The target was a cyclase from Nitrospirota.

Target sequence: MDMPTYMLMRLKVRDFFTWKKIYDTQLMKRIEVGLIEKYLFQGTDDTTEVTILYQAKDLARARAFSASPELRERMEKAGVVKGPEIYFLNSYSEAVAMASGF

Starting nanobody, numbered sequentially along the chain: QVQLVESGGGLVQAGGSLRLSCAASGIIFSIDAMGWYRQAPGKERELVAGIRIDSGPTYYADSVKGRFTISRDNAKNTVYLQMNSLKPEDTAVYYCAAVSLRRDAIIYWGQGTQVTVSS

The two are predicted to dock like this:
Amino acid sequence: MDMPTYMLMRLKVRDFFTWKKIYDTQLMKRIEVGLIEKYLFQGTDDTTEVTILYQAKDLARARAFSASPELRERMEKAGVVKGPEIYFLNSYSEAVAMASGF
Amino acid sequence: QVQLVESGGGLVQAGGSLRLSCAASGIIFSIDAMGWYRQAPGKERELVAGIRIDSGPTYYADSVKGRFTISRDNAKNTVYLQMNSLKPEDTAVYYCAAVSLRRDAIIYWGQGTQVTVSS
């Protein structure tokens, strides 16, 4: 039984809307590597602090993408000034629900 | 579900232009982005250009920026790729792709159209 896998990404951007415009152009690339945005958060005290939770349908591709020079270059062009910090996570609560079968 | 039909490929001399079309049919209201990939012999398939359907942001690979333009006619559910200043390096099979985020994100693929740029 496969555990649902996620990627959490935290970053600081120079300007949210400039970053968001470039981020939105990357939808096809994200889906290609199996990353599906579940939540895009802004810090309550600082909207340039961005946290994104993705479902990772293909963990190997997501890991390769997250480590790629292409992502790093894209992040710099989009105005990312800190991060990204990237964490790969399993959903314990979903795994328990799936294993119950009922 | 969603069917994608490409047209407009062919043989062209370097420096020339071609316009690719991709007509989408089926359950198309769920499409969130459309775009073009290409695959040259011996190379991996690469995303060349993409467009978000509802908001319009466009993506271009660095190798085609300034030469290729993606556009969409929402009334006809058709996406176009205008390819100018073509180079032999642009020779590839070009695939239309569409992404739907509904439930389980799905990529739909066309059959591909050959573009050959001769020197």

All structures and effects described here were computed, and none was measured by experiment.

The binder bearing p.Thr58Ser was predicted to engage the target about as tightly as the starting design did. This CDR2 position only grazed the target's Thr25 with either side chain. The binder's neighbouring Pro57 and Tyr59 picked up contacts without evident benefit, so the starting design remained the current lead.

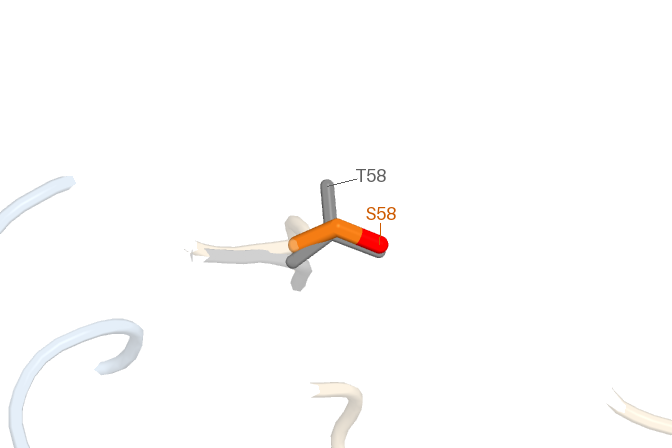
The p.Thr58Ser site, with no target residue near enough to draw; close-ups show old side chains gray, new ones orange and target residues blue. These views use one predicted model apiece and draw its polar contacts as dashes; some don't hold up in repeat predictions, and the text doesn't count them.

Predicted binding after p.Ala105Gly was much stronger. In CDR3, the alanine had rested against the target's Ile31 and Ile36 and made a backbone hydrogen bond to its Lys57. Glycine kept little of this, but the binder's framework residues Tyr37 and Leu47 gained contacts with the target's Met28 and Lys29, respectively. Perhaps a smaller, more flexible residue let the whole binder settle better. This became the current lead.

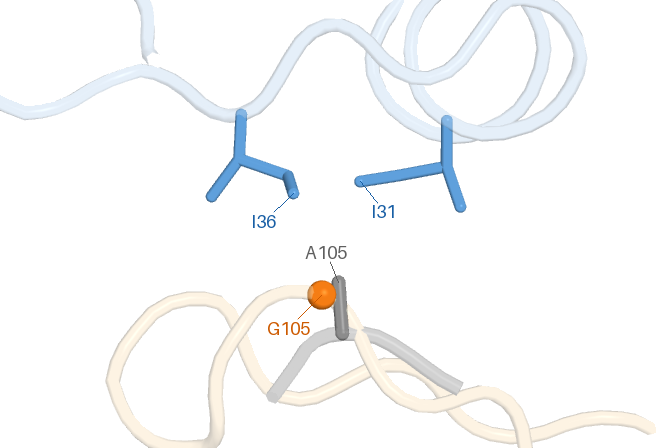
The p.Ala105Gly site with the target's Ile31 and Ile36.

In the p.Met34Thr + p.Arg52Val + p.Ser55Asn variant, the binder's modelled hold was weaker. Arg52, in CDR2, had formed a salt bridge and a hydrogen bond with the target's Asp24 and touched its Leu27. Valine merely leaned on Asp24, and Asn55 found no steady partner, so the uncompensated loss may have been the cost. The mutations were dropped.

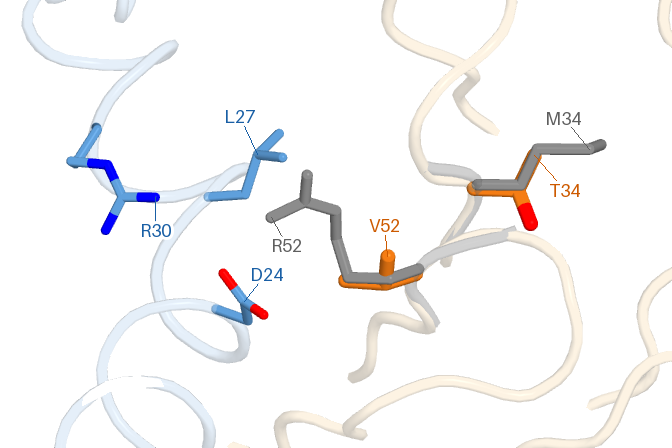
The p.Arg52Val and p.Met34Thr sites with the target's Asp24, Leu27 and Arg30.

The mutation p.Gly35Met left the predicted hold much looser than the current lead's. The new CDR1 side chain pressed on the target's Met28, which glycine had only brushed, while the binder's Tyr37 lost Met28 and its Leu47 and Tyr59 lost the target's Lys29. Methionine probably filled space that Met28 needed, so glycine stayed.

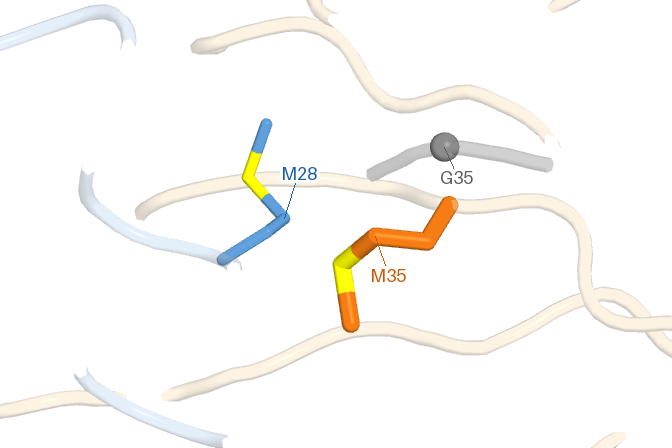
The p.Gly35Met site with the target's Met28.

Next, the binder was altered by p.Arg52Ile. Its computed grip was greatly loosened. Isoleucine still lay against the target's Asp24 and Leu27, and it removed a positive charge near the target's Arg30. However, nothing replaced the polar bonds to Asp24, which seemed to matter more. Arginine was retained.

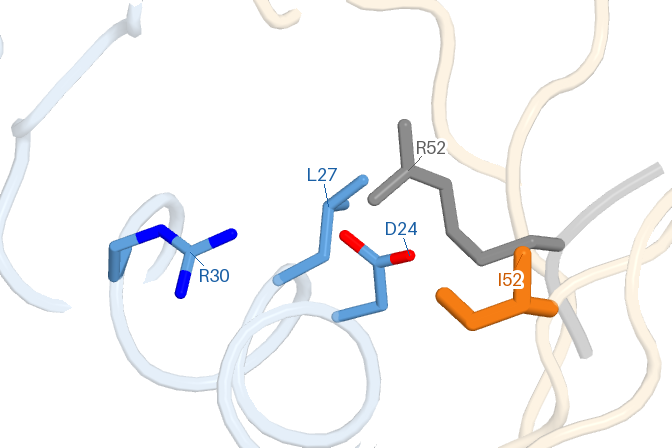
The p.Arg52Ile site with the target's Asp24, Leu27 and Arg30.

The binder bearing p.Met34Pro + p.Ser55Leu + p.Thr58Arg was predicted to engage the target far less tightly than the current lead did. The original residues had only skimmed the target's Met28, Asp24 and Thr25, and the variant could not be placed reliably. Proline can disrupt a strand, but no single mutation could be blamed, and all were discarded.

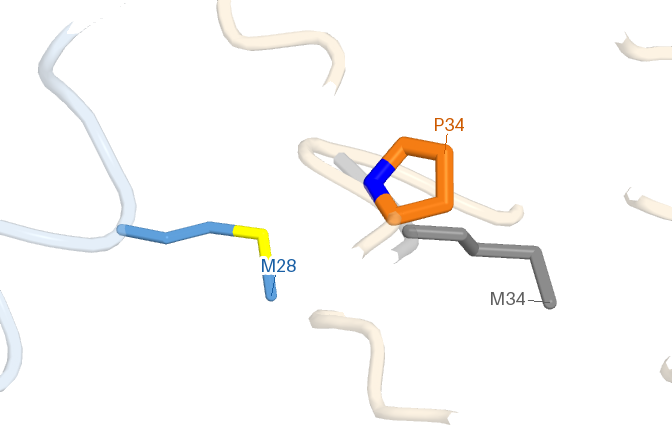
The p.Met34Pro site with the target's Met28, the variant laid onto the earlier design's pose.

Predicted binding after p.Met34Thr alone was about the same, and the current lead stood. Both side chains made only marginal contact with the target's Met28. This suggested that the earlier loss with valine at binder position 52 and asparagine at 55 had come from those CDR2 mutations.

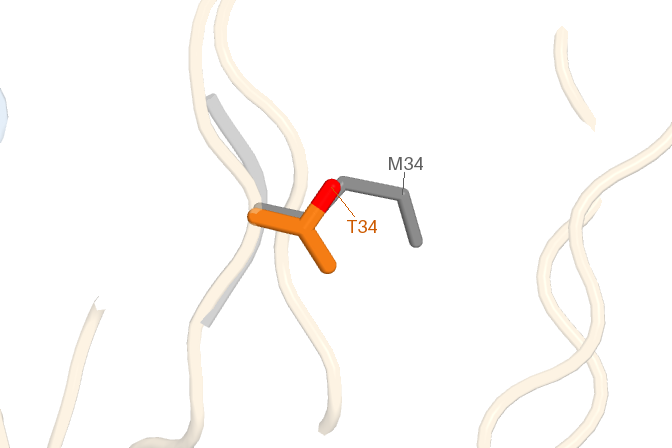
The p.Met34Thr site, with no target residue near enough to draw.

In the p.Met34Leu + p.Tyr59Glu + p.Leu101Asn variant, the modelled hold was much weaker. Glu59 hydrogen-bonded to the target backbone from Leu27 to Lys29, and Asn101 to that of Glu37, while the binder's Tyr37 lost its bond to the target's Glu32. Polar groups pay to shed water, and these new bonds may not have made up for replacing an aromatic ring and a leucine. The variant was set aside.

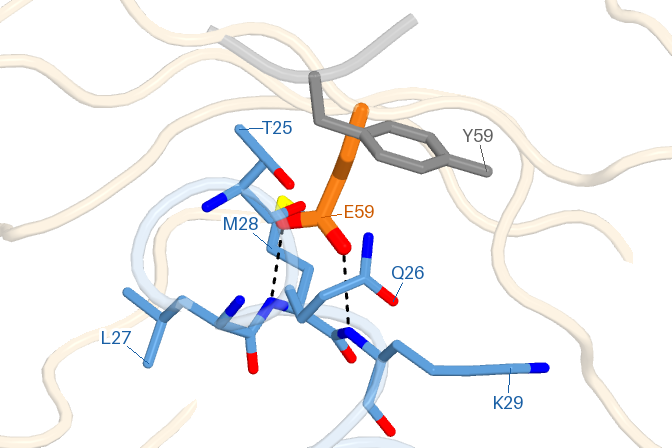
The p.Tyr59Glu site with the target's Thr25 through Lys29.

The combination p.Met34Ile + p.Ala97Leu + p.Gly105Arg left the predicted hold far looser, with no dependable binding position. Two small CDR3 residues had been enlarged, one beside the target's Met28 and one beside its Ile31 and Ile36. Crowding was plausible at either, and nothing was carried forward.

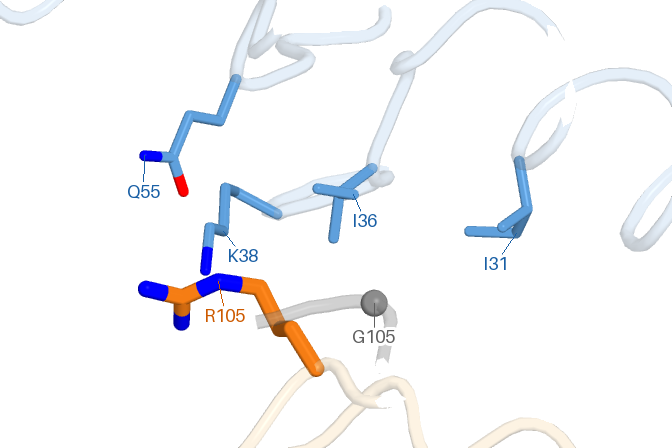
The p.Gly105Arg site with the target's Ile31, Ile36, Lys38 and Gln55, the variant laid onto the earlier design's pose.

The binder was then altered by p.Asp32Phe. Its computed grip was sharply loosened, and no trustworthy complex emerged. The CDR1 aspartate had only just reached the target's Leu27, so its contacts did not explain the loss. It was kept.

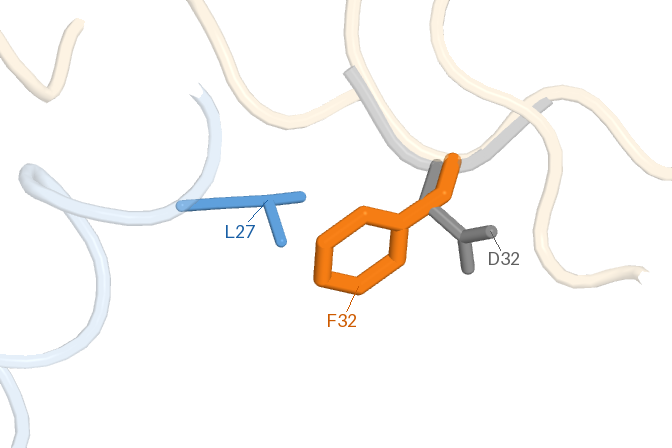
The p.Asp32Phe site with the target's Leu27, the variant laid onto the earlier design's pose.

The binder bearing p.Arg52Val + p.Ser55Asn + p.Pro57Ala was predicted to engage the target more tightly than the current lead did, and replaced it. Valine again gave up the salt bridge to the target's Asp24, but this time Asn55 hydrogen-bonded to that residue, and Ala57 lay against it as proline had. Removing the rigid proline may have let CDR2 bring the asparagine into reach, although that mutation was never tested alone.

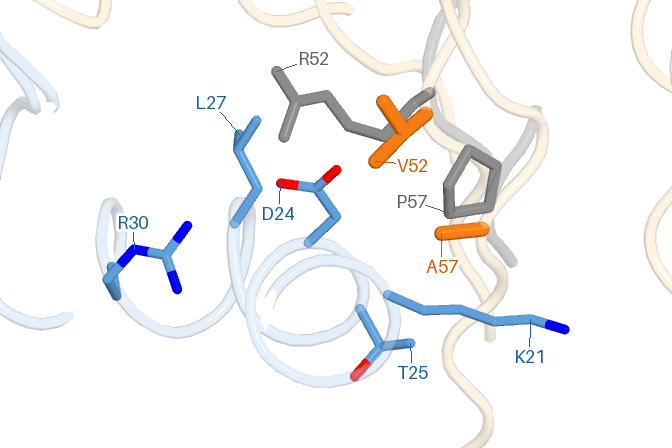
The p.Arg52Val and p.Pro57Ala sites with the target's Lys21, Asp24, Thr25, Leu27 and Arg30.

Predicted binding after p.Ala33Gly + p.Tyr59Trp + p.Gly105Ser was much weaker, and the variant had no reliable placement. It removed a methyl group from against the target's Met28, enlarged the ring resting on its Thr25 and Lys29, and added a side chain near its Ile31. Any of these could have contributed, and none was kept.

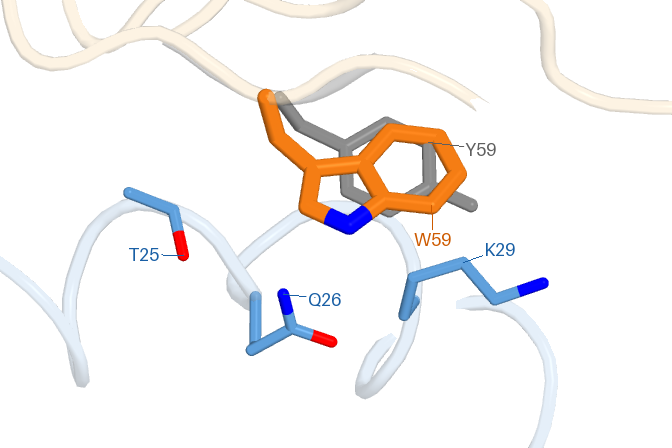
The p.Tyr59Trp site with the target's Thr25, Gln26 and Lys29, the variant laid onto the earlier design's pose.

In the p.Gly35Val + p.Thr58Ala + p.Gly105Met variant, the modelled hold was far weaker. Met105 lay against the target's Ile31 and Glu32, Ala58 lost its faint contact with the target's Thr25, and the binder sat differently. Filling both glycine sites may have pushed it out of position. The current lead was unchanged.

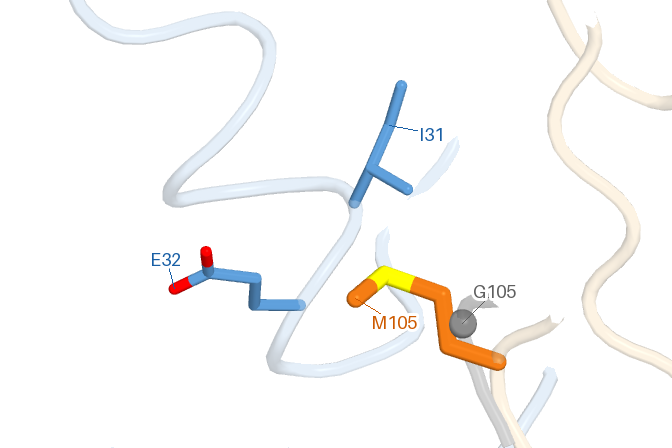
The p.Gly105Met site with the target's Ile31 and Glu32, the old binder laid onto the new pose.

On its own, p.Thr58Ala left the predicted hold tighter, and this variant became the current lead. Alanine grazed the target's Thr25 as threonine had, and the binder's Tyr37 lost contact with the target's Met28, so the contacts did not account for the gain. The result did point to the glycine replacements as the trouble in the preceding variant.

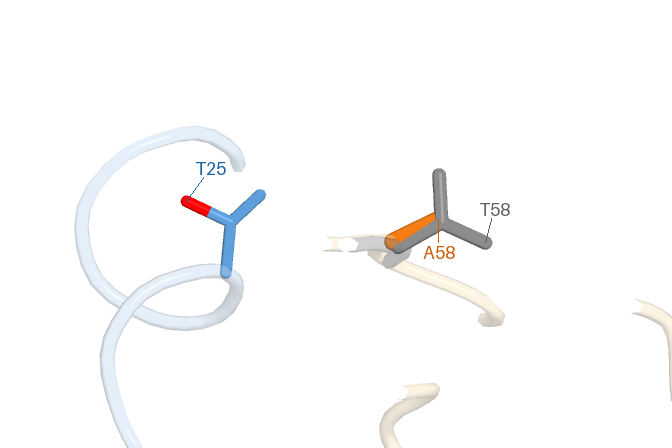
The p.Thr58Ala site with the target's Thr25.

The binder was altered by p.Asn55Tyr + p.Ala57Arg + p.Leu101His. Its computed grip was greatly loosened, leaving no credible pose. Asn55 had bonded to the target's Asp24, Ala57 had nestled against its Lys21, Asp24 and Thr25, and Leu101 had covered its Leu27. Bulkier or more polar residues may have upset any of these fits, and all were rejected.

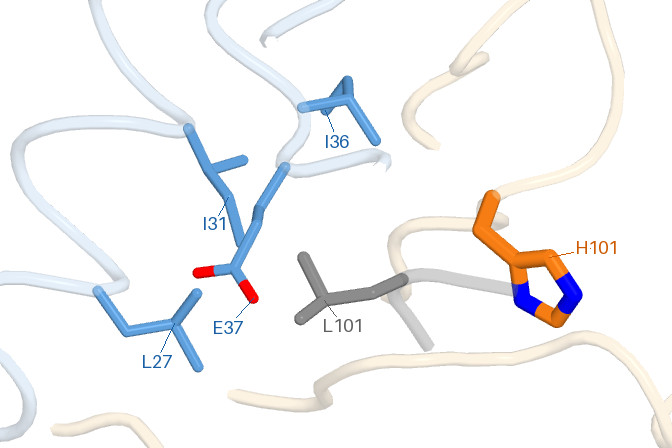
The p.Leu101His site with the target's Leu27, Ile31, Ile36 and Glu37.

The binder bearing p.Met34Thr + p.Asp54Ser + p.Ile106Leu was predicted to engage the target about as tightly as the current lead, which stayed. Binder positions 54 and 106 had no lasting target contact before or after, and position 34 remained at the fringe of the target's Met28.

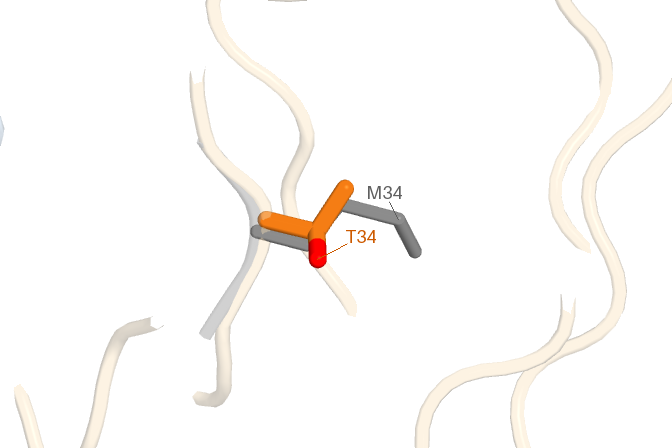
The p.Met34Thr site, with no target residue close enough to appear.

Predicted binding after p.Gly105Phe was much weaker, and the complex could not be modelled with confidence. A phenyl ring might seem suited to the target's hydrophobic Ile31 and Ile36, but this isolated mutation suggested that the loop needed glycine's small size or flexibility there. Glycine remained.

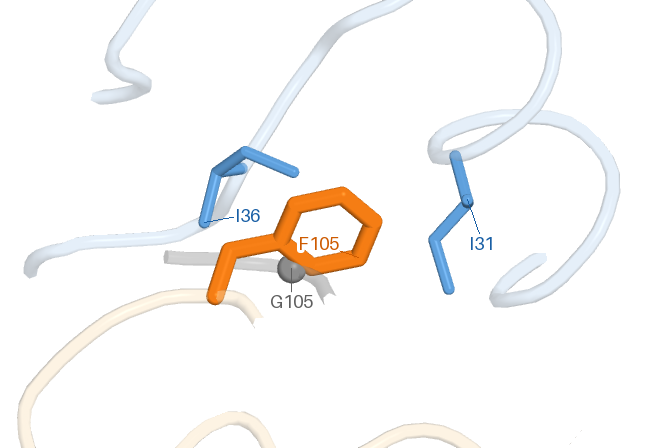
The p.Gly105Phe site with the target's Ile31 and Ile36.

In the p.Phe29Ser + p.Met34Thr + p.Ile106Leu variant, the modelled hold was essentially unchanged. None of these positions made substantial target contact with either residue. The binder's Tyr37 regained the target's Met28 without apparent benefit, and the current lead was kept.

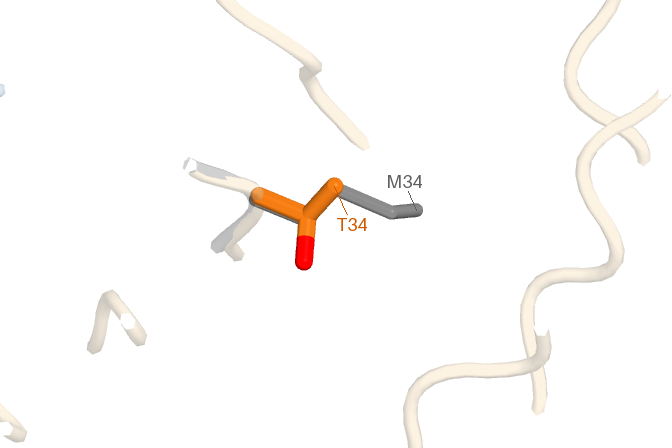
The p.Met34Thr site in this variant, with no target residue in drawing range.

The best design overall carried p.Arg52Val + p.Ser55Asn + p.Pro57Ala + p.Thr58Ala + p.Ala105Gly. It had a confidently modelled interface and was predicted to bind far better than the starting nanobody.

Final sequence: QVQLVESGGGLVQAGGSLRLSCAASGIIFSIDAMGWYRQAPGKERELVAGIVIDNGAAYYADSVKGRFTISRDNAKNTVYLQMNSLKPEDTAVYYCAAVSLRRDGIIYWGQGTQVTVSS

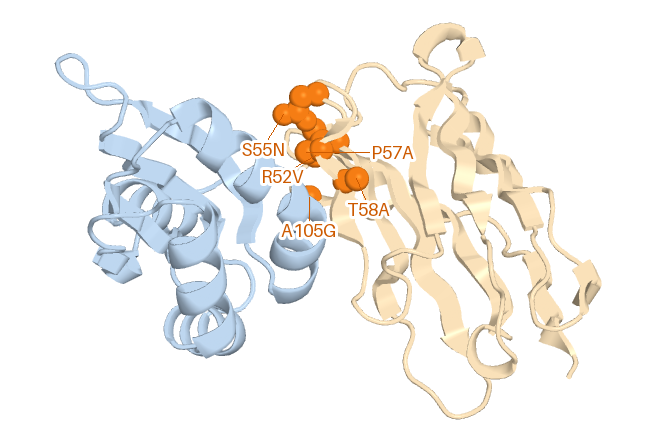
The final complex, target pale blue and binder pale orange, with side chains that differ from the start as orange spheres.

So what did this target want? The predictions favored a close fit along its helical stretch from Lys21 to Glu32. Its hydrophobic Leu27, Met28 and Ile31 were covered by the binder's aliphatic Ala33, Leu47, Val52, Val99, Leu101 and Ile107, with the binder's Tyr59 resting on the target's Lys29. Around that patch, the binder's Tyr37 hydrogen-bonded to the target's Glu32, and its Asp104 paired with the target's Lys57. The target's Asp24 appeared to need a polar partner, either Arg52 or, preferably, Asn55 accompanied by Val52 and Ala57.

The predictions also favored small residues on the binder, namely glycine at 35 and 105 and alanine at 58, while conservative changes at 106 and threonine at 34 made little difference. They argued against filling either glycine site, putting a bulky ring at binder position 32, or leaving the target's Asp24 without a partner. Extra contacts alone did not make a design better in these models.